Q: The target is a bacterial thioredoxin, with this sequence: MQDNVIIRCLKCGTKNRIPQQKLHGRSKCGKCGSLLDELIIACLKCGTKNRLSEERLHQKPVCGKCRSPLVVSQQKTKPLDVTDGSFAREVLASEISVLVDCWAPWCGPCRTLAPSIDELASDYASGVKVTKLNVDENPLTASQYGIHSIPTMLFFKEGKLVQRLTGTLPKEEIEKCLLSIIKTN

The starting design is a 71-residue minibinder: MPKLNREQKLKVLRYLFRMHRSRLREFRQENRYLMKQGSPRERRDAHRAYREFKAELRRVLRRNIRKVLNN

The predicted pose of the binder on its target:
């Protein structure tokens, strides 16, 4: 009988059972499709995607473009839903910067933006907390921040609102704003 | 939900009504072409979608008004 090994996906944390002799192959996570022996990490300084093997993760990797150290974490990351009741704890008291995606179920453009928000949550999990606020369910927070149109993205650093973007924007534009709040003093 | 005083409740209620009107306006603006210039089928589908959207926004508004008043 072949022994199987259990490998936790570096991107989503799902346990995957694979045959031992396939450890050096290009096996993919059954849940998210990421390669099990490779992680893609966005540089927190320049945004360049860096492909790292599991071996290299422990060798203090640096970005191939800008040479900044890469921050490696194993996270199952999708945006965190926040509410009127949790906003202070999850956004205002957060130790790291926070993106708040203000949306509602009936907003077509919000649905178009959602995949980009999901990707950013995963790509930048080590440097920013990505959250979602349903403005139809959370009128106090929505009123407090004057959310007059959606989608609106609020960018918090050290508990302070520092940037606001409104409308559907390319992922790259949102990414520039994320990078600006991750590394600024 | 945090406790609100009377003036805070009025502020949230004004916000809710403003947003209700604004969301309906945005829907019509985003769908103006199909609602006015689409094929007969496209116009029917767009107008039905608007009615369903309007009904859902009313439900959300009523629920949120109750939440604010019962705070």
């Amino acid at each position: 009988m072949q022994d199987n090994v259990i490998i936790r996906c570096l991107k989503c944390g799902t346990k995957n059972r694979i045959p031992q002799q396939k450890l050096h192959g290009r096996s993919k996570c059954g849940k998210c499709g990421s390669l099990l022996d490779e992680l893609i990490i966005a540089c927190l300084k320049c945004g360049t995607k860096n492909r790292l093997s599991e071996e290299r993760l422990h060798q203090k990797p640096v970005c191939g473009k800008c040479r900044s150290p890469l921050v490696v974490s194993q996270q199952k990351t999708k945006p965190l839903d926040v509410t009127d009741g949790s906003f202070a704890r999850e956004v205002l008291a957060s130790e790291i910067s926070v993106l708040v995606d203000c949306w509602a179920p009936w907003c077509g453009p919000c649905r178009t933006l959602a995949p980009s928000i999901d990707e950013l949550a995963s790509d930048y999990a080590s440097g920013v907390k990505v959250t979602k606020l349903n403005v139809d369910e959370n009128p106090l927070t929505a009123s407090q921040y004057g959310i007059h149109s959606i989608p609106t993205m609020l960018f918090f650093k050290e508990g302070k609102l520092v940037q606001r973007l409104t409308g559907t924007l390319p992922k790259e534009e949102i990414e520039k704003c994320l990078l600006s709040i991750i590394k600024t003093n | 939900m945090p406790k609100l005083n009377r003036e805070q409740k009025l502020k949230v209620l004004r916000y809710l009504f403003r947003m209700h009107r604004s969301r309906l306006r945005e829907f019509r603006q985003e769908n103006r072409y199909l609602m006015k210039q689409g094929s007969p089928r496209e116009r029917r589908d767009a107008h039905r979608a608007y009615r369903e959207f309007k009904a859902e926004l009313r439900r959300v508004l009523r629920r949120n008004i109750r939440k604010v008043l019962n705070n």

Where on the target does it sit?

A: Its two helices lie across a patch made of the target's loops around Trp106, Val135 to Glu137 and Gly146 to Ile150, and the helical stretch from Pro139 to Gln144. Its N-terminus reaches the target's Asp84. Every structure and every effect on binding described here is computed, not measured.

Q: Each step is compared with the baseline, the best design so far. What happens when the binder's Met19 goes to Ala and Arg41 to Glu?

A: The pair is predicted to be neutral, so the start remains the baseline. Met19, in helix 1, rests against the target's Ile147 and His148, and the short alanine gives up those contacts at no evident cost. Position 41, in helix 2, makes no lasting contact with either charge.

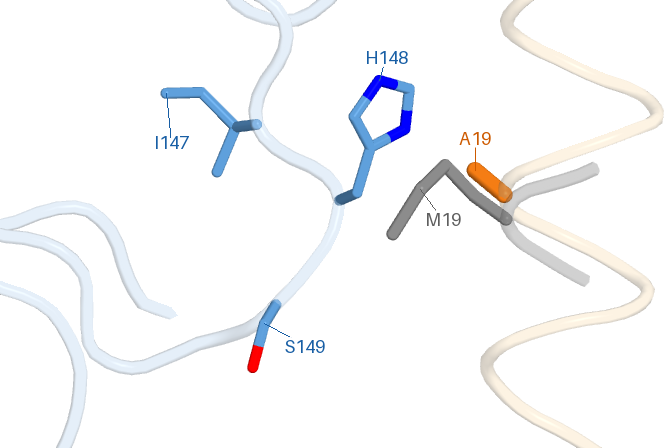
The binder's Met19 to Ala beside target Ile147, His148 and Ser149, with the old side chain gray, the new one orange and target residues blue. Only one of the repeated predictions is pictured each time, with dashes for its possible hydrogen bonds; a bond that most other predictions lack is treated as absent in the text.

Q: What about Pro2 to Phe with Leu16 to Val?

A: Predicted affinity is essentially unchanged, and neither is kept. Position 2, in the N-terminal loop, goes from grazing the target's Asp84 to grazing its Gln144. In helix 1, leucine and valine alike only brush target Pro139.

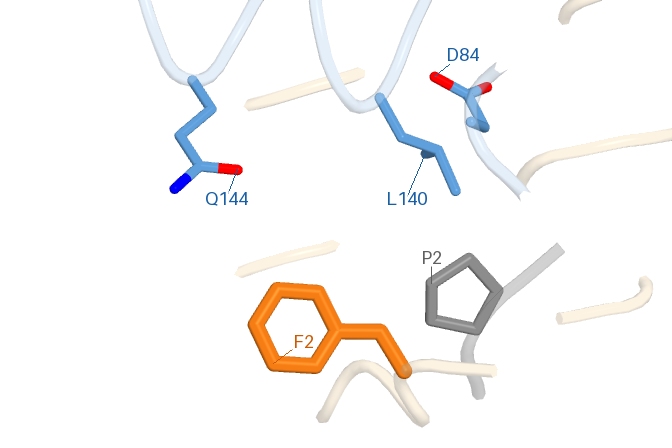
The binder's Pro2 to Phe, with target Asp84, Leu140 and Gln144.

Q: And Ser22 to Ala with Glu56 to Lys?

A: This step is predicted to be neutral, and the baseline stands. Alanine removes only a faint contact between helix 1 and the target's His148. The charge reversal in helix 2 falls where neither side chain engages the target.

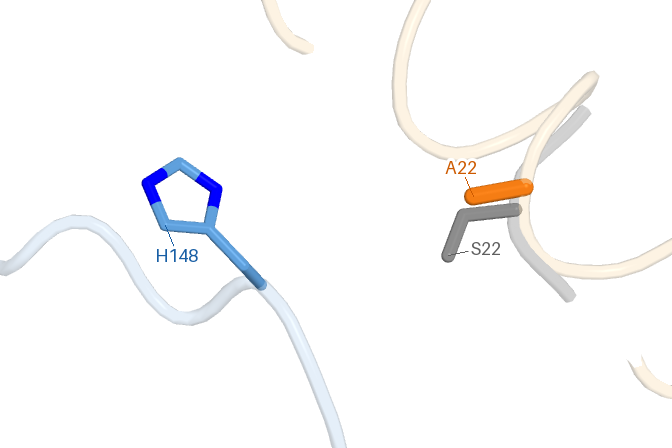
The binder's Ser22 to Ala, with target His148.

Q: What do Met1 to Phe and Glu26 to Gln do?

A: Predicted affinity increases, and both enter the baseline. Methionine lies against the target's Asp84 alone, whereas phenylalanine also covers its Leu140, Thr141 and Gln144, while the binder's Leu4 loses its packing there. Position 26, in helix 1, sheds a negative charge and a light touch on target Ser149. The broad ring may suit that helical surface, but neither substitution is tested alone.

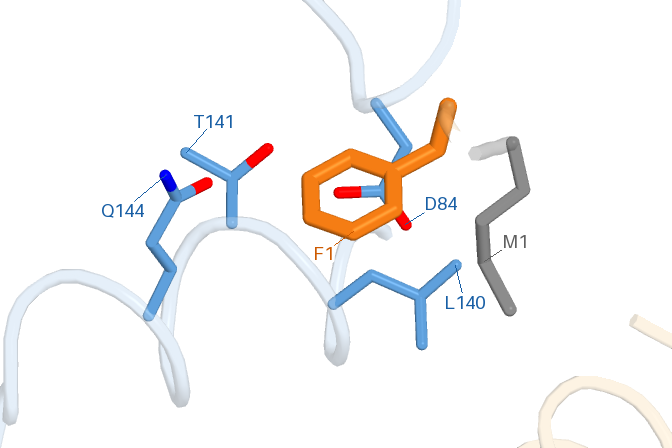
The binder's Met1 to Phe near target Asp84, Leu140, Thr141 and Gln144, with the old binder laid onto the new pose.

Q: How does Phe1 to Gln fare with Arg23 to Phe?

A: The combination is predicted to be neutral and is dropped. Gln1 loses the ring's packing and just skims target Gly85. In helix 1, Phe23 gives up a salt bridge to the target's Asp136, keeps contact with its Trp106 and adds its Val135, His148, Ser149 and Ile150. Losses and gains may cancel.

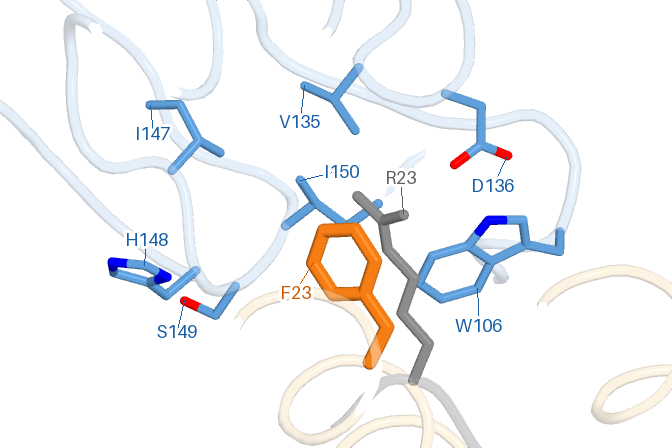
The binder's Arg23 to Phe, with target Trp106, Val135, Asp136 and Ile147 to Ile150.

Q: What about Leu4 to Gln, Arg18 to His and Asn64 to Phe?

A: They are predicted to be strongly deleterious and are discarded. No reliable complex emerges, so only the old contacts offer clues. Leu4 and Arg18 hardly reach the target, but Asn64, in helix 2, hydrogen-bonds to the backbone of target Asp136 and lies against Pro139 nearby. Phenylalanine is bulkier and cannot make that bond, making it the likeliest cause.

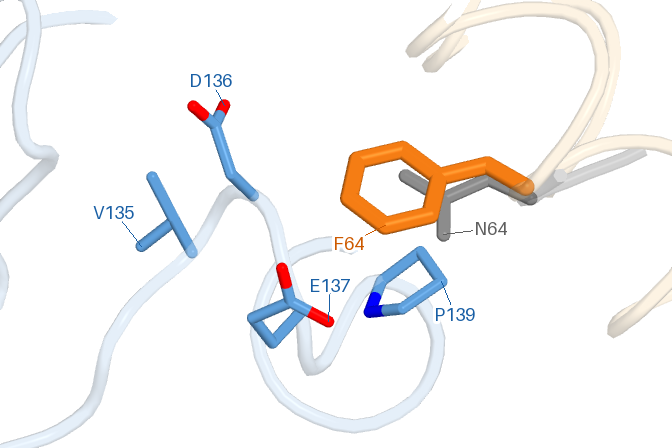
The binder's Asn64 to Phe, with target Val135, Asp136, Glu137 and Pro139.

Q: And Tyr15 to Ser, Ser22 to Ala and Arg23 to Glu?

A: Predicted affinity decreases sharply, so the baseline holds. The variant cannot be placed with confidence. Tyr15, in helix 1, normally nestles against the target's Ala142, Ser143, Ile147 and His148 and hydrogen-bonds to the Ile147 backbone. Serine is probably too short to do this, and Glu23 would put a negative charge where arginine pairs with target Asp136.

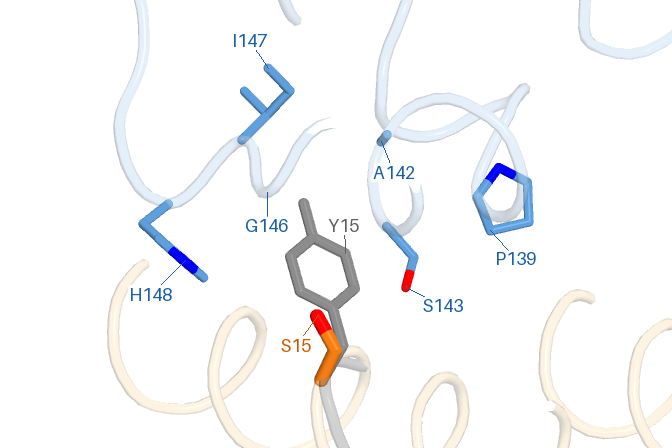
The binder's Tyr15 to Ser, laid onto the earlier pose, with target Ala142, Ser143, Ile147 and His148.

Q: What follows from Tyr15 to Thr, Met19 to Glu and Lys67 to Tyr?

A: This set is predicted to be highly deleterious and is not kept. Its placement is uncertain. Threonine lacks the reach of Tyr15, glutamate brings a charge where Met19 meets target His148, and Tyr67 replaces a helix 2 lysine that bonds to the target's Glu137 backbone and touches its Pro139. Any of these could contribute.

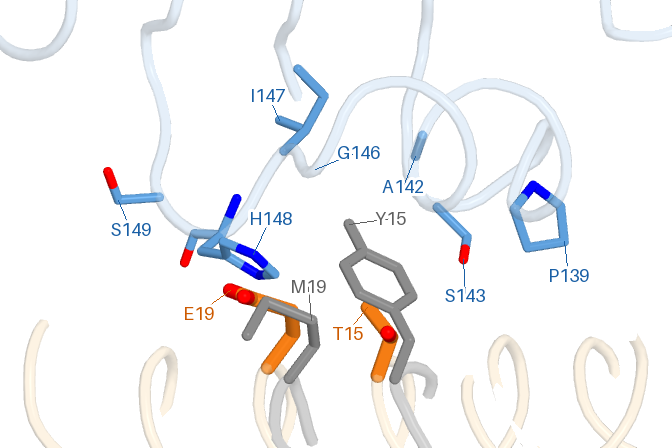
The binder's Tyr15 to Thr and Met19 to Glu, with target Ala142, Ser143, Ile147 and His148.

Q: How about Arg23 to Tyr, Glu30 to His and Leu57 to Gln?

A: The step is predicted to be beneficial, and all three are carried forward. Tyr23 stays against the target's Trp106 but loses the salt bridge to its Asp136. From helix 2, Gln57 now hydrogen-bonds to that aspartate, where leucine only grazed the tryptophan. Position 30, in helix 1, has no stable contact either way. Plausibly the work is now divided, with a ring for the tryptophan and an amide for the aspartate.

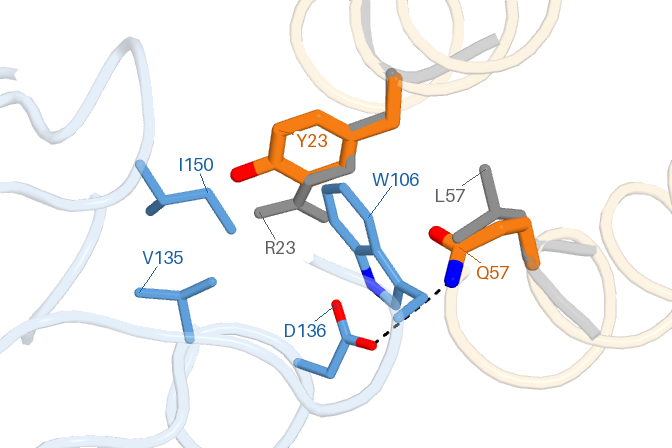
The binder's Arg23 to Tyr and Leu57 to Gln, with target Trp106, Val135, Asp136 and Ile150.

Q: What if Tyr23 goes to Phe and Gln57 to Leu?

A: Predicted affinity decreases, so Tyr23 and Gln57 stay. Phe23 still meets the target's Trp106 and adds its Val135, but Leu57 only brushes the tryptophan and target Asp136. Neither new side chain can hydrogen-bond, and leaving that carboxylate without a partner from either position may explain the loss.

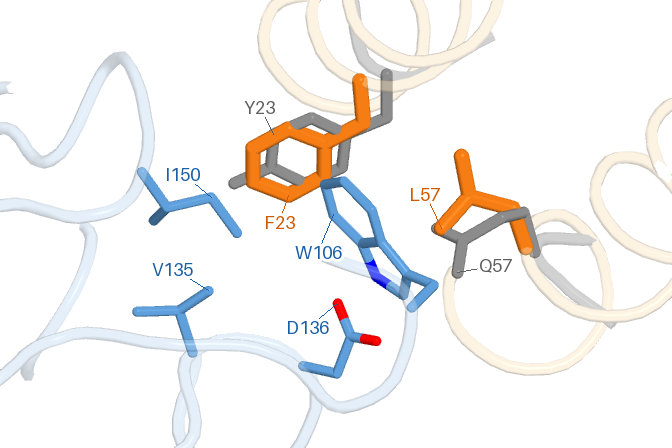
The binder's Tyr23 to Phe and Gln57 to Leu, with target Trp106, Val135, Asp136 and Ile150.

Q: And Met19 to Ala with His30 to Glu?

A: Predicted affinity increases, making this the baseline. Ala19 largely withdraws from the target's His148, while the binder's Arg18 now leans on that histidine and Ser22 bonds to its backbone. The restored Glu30 touches target Pro109. A smaller residue at 19 may let helix 1 settle closer, but Ala19 was also part of an earlier neutral step, so any benefit seems to depend on its surroundings.

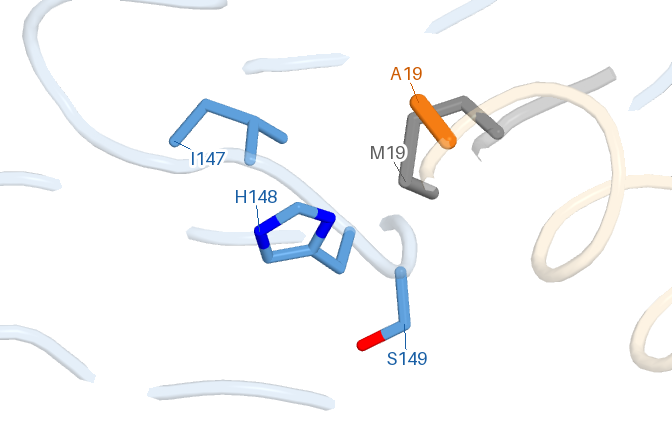
The binder's Met19 to Ala, with target Ile147, His148 and Ser149.

Q: What comes of Phe1 to Gln, Tyr23 to Arg and Gln57 to Met?

A: They are predicted to be deleterious and are set aside. Gln1 keeps only glancing contacts. In this baseline Tyr23 lies against the target's Trp106, Val135 and His148 and bonds to its Ile147 backbone. Arginine retains only the tryptophan among these, though it regains the salt bridge to target Asp136. Met57 trades a hydrogen bond to that aspartate for packing on the tryptophan. The salt bridge apparently cannot repay the combined losses.

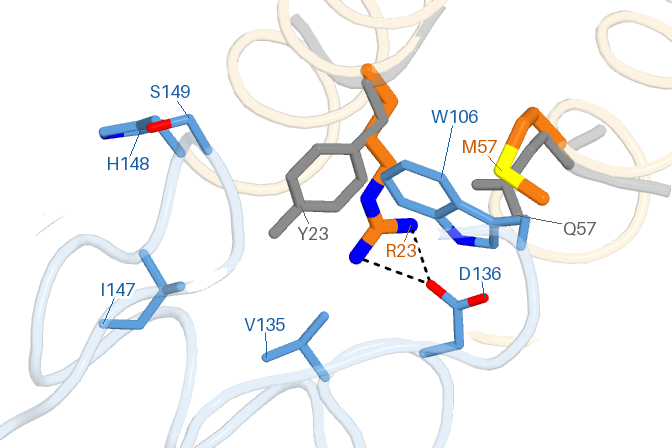
The binder's Tyr23 to Arg and Gln57 to Met, with target Trp106, Val135, Asp136, Ile147 and His148.

Q: What about Phe1 to Gln with Phe53 to Leu?

A: Predicted affinity holds level, and the baseline is unchanged. Gln1 loses close contact with the target's Asp84, Leu140 and Thr141, but the binder's Pro2 moves onto that leucine, perhaps compensating. In helix 2, Leu53 meets target Trp106 as phenylalanine does.

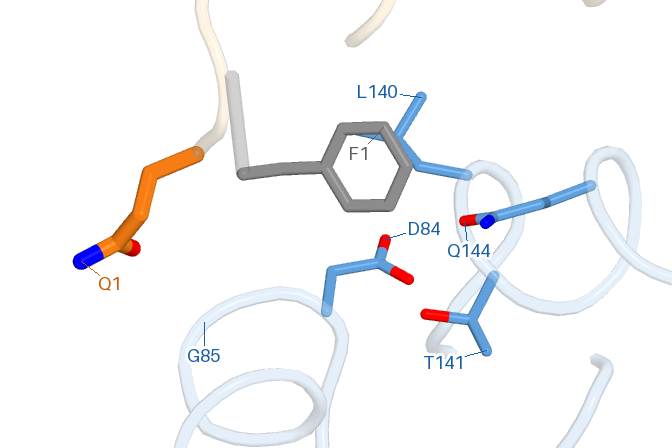
The binder's Phe1 to Gln, with target Asp84, Gly85, Leu140, Thr141 and Gln144.

Q: And Tyr15 to Ile with Leu16 to Glu?

A: Predicted affinity decreases steeply, and both are rejected. There is no dependable model of the complex. Isoleucine is hydrophobic, but has neither tyrosine's flat ring nor a hydroxyl to reach the target's Ile147 backbone. Glu16 may add to the cost by putting a charge near the nonpolar Pro139 of the target.

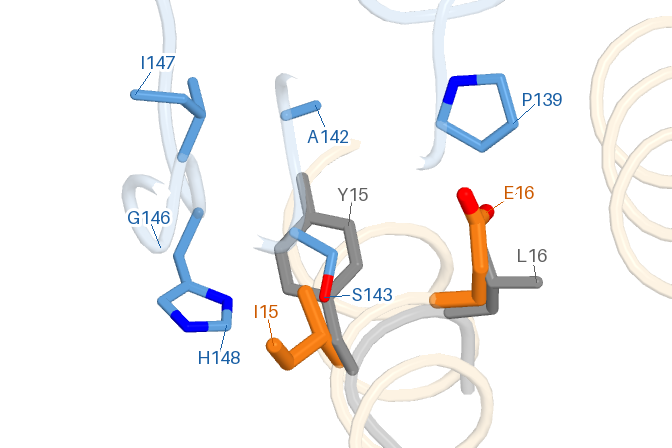
The binder's Tyr15 to Ile and Leu16 to Glu, laid onto the earlier pose, with target Pro139, Ala142, Ser143 and Gly146 to His148.

Q: How do Gln26 to Trp, Phe53 to Leu and Asn64 to Tyr fare?

A: Together they are predicted to be strongly deleterious, and none is retained. The binder finds no convincing position. In the baseline, Gln26 touches the target's Trp106 and Ile150 and bonds to the latter's backbone, while Asn64 bonds to the backbone of target Asp136. Replacing these amides with large rings is a likelier cause than Leu53, which was tolerated earlier.

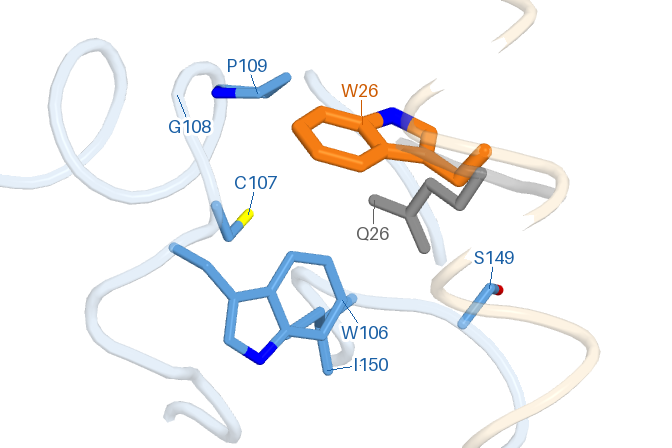
The binder's Gln26 to Trp, laid onto the earlier pose, with target Trp106 to Pro109, Ser149 and Ile150.

Q: What about Phe1 to Met with Phe53 to Leu?

A: The pair is predicted to be neutral and is not adopted. Met1 keeps only target Leu140 among the ring's partners, the binder's Pro2 joins it there, and Leu53 again rests on target Trp106. Neither phenylalanine appears essential in this baseline.

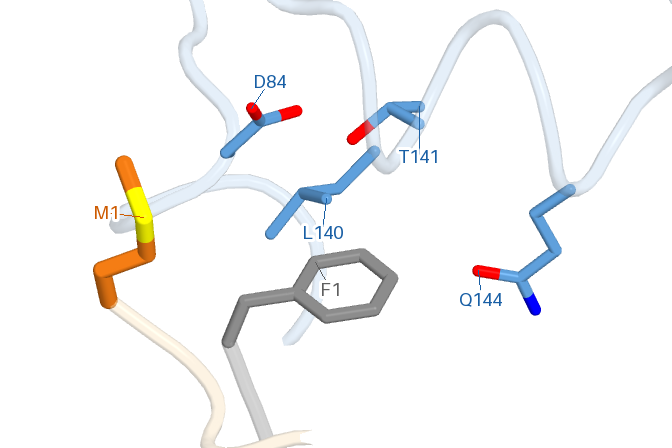
The binder's Phe1 to Met, with target Asp84, Leu140, Thr141 and Gln144.

Q: And Ser22 to Asn with Arg63 to His?

A: Predicted affinity stays about the same, so the baseline remains. Asn22 hydrogen-bonds to the target's His148, replacing serine's bond to that residue's backbone. In helix 2, His63 loses both arginine's salt bridge to target Glu137 and its bond to the neighboring Asp136 backbone. The contacts do not explain why this costs so little.

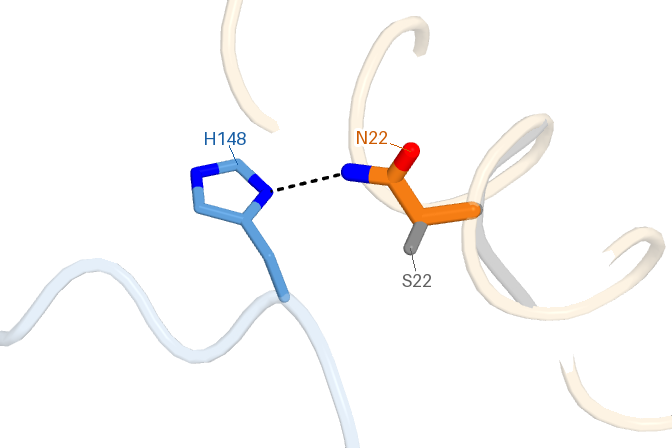
The binder's Ser22 to Asn, with target His148.

Q: What happens with Ser22 to Gln, Tyr23 to Arg and Asn64 to Phe?

A: Predicted affinity decreases greatly, and the substitutions are dropped. All three positions still touch the target, but their hydrogen bonds to its backbone at His148, Ile147 and Asp136, respectively, disappear. Arg23 gains a salt bridge to target Asp136 and a bond to the adjacent Val135 backbone, and Phe64 lies against target Glu137 and Pro139. These new contacts seem a poor exchange for the old.

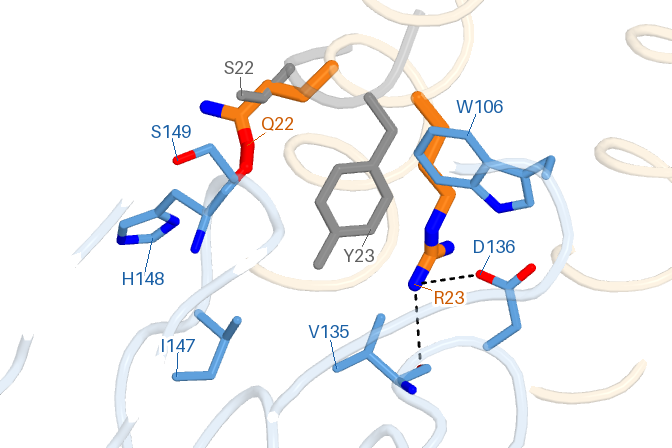
The binder's Tyr23 to Arg and Ser22 to Gln, with target Trp106, Val135, Asp136, Ile147 and His148.

Q: Which design is best overall?

A: It is the one carrying Met1 to Phe, Met19 to Ala, Arg23 to Tyr, Glu26 to Gln and Leu57 to Gln. Its predicted affinity is far above the start's, and its interface is modelled with confidence. Its sequence is: FPKLNREQKLKVLRYLFRAHRSYLRQFRQENRYLMKQGSPRERRDAHRAYREFKAEQRRVLRRNIRKVLNN

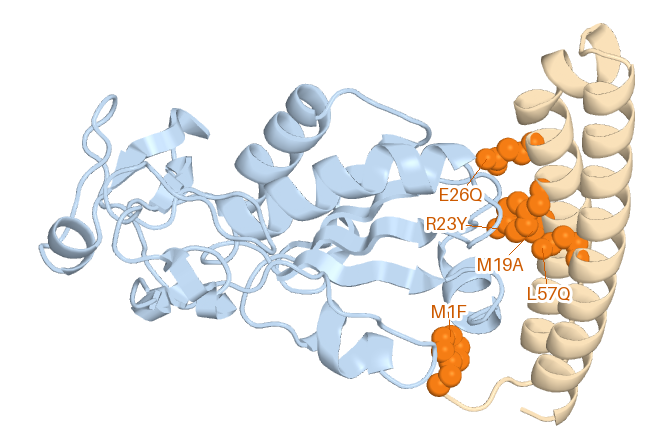
The whole final complex, with the target pale blue, the binder pale orange and side chains that differ from the start as orange spheres.

Q: What does this target want from a binder?

A: The predictions favor aromatic packing combined with hydrogen bonds to the exposed backbone of the target's loops. On helix 1, that means Tyr15 against the target's Ala142, Ser143 and Gly146 to His148, and Tyr23 against its Trp106, Val135 and His148, both bonding to its Ile147 backbone. A small residue at 19, a compact polar one at 22 and glutamine at 26 fit alongside them. On helix 2, the predictions favor amides at 57 and 64, serving the side chain and backbone of target Asp136, and a hydrophobic residue at 53 against target Trp106. Binder positions 1 and 63 look more forgiving.

They disfavor replacing Tyr15 with a smaller side chain, putting an aromatic ring at 64, or giving up Tyr23 and Gln57 together. Since every step combines substitutions, these preferences are inferences from recurring patterns.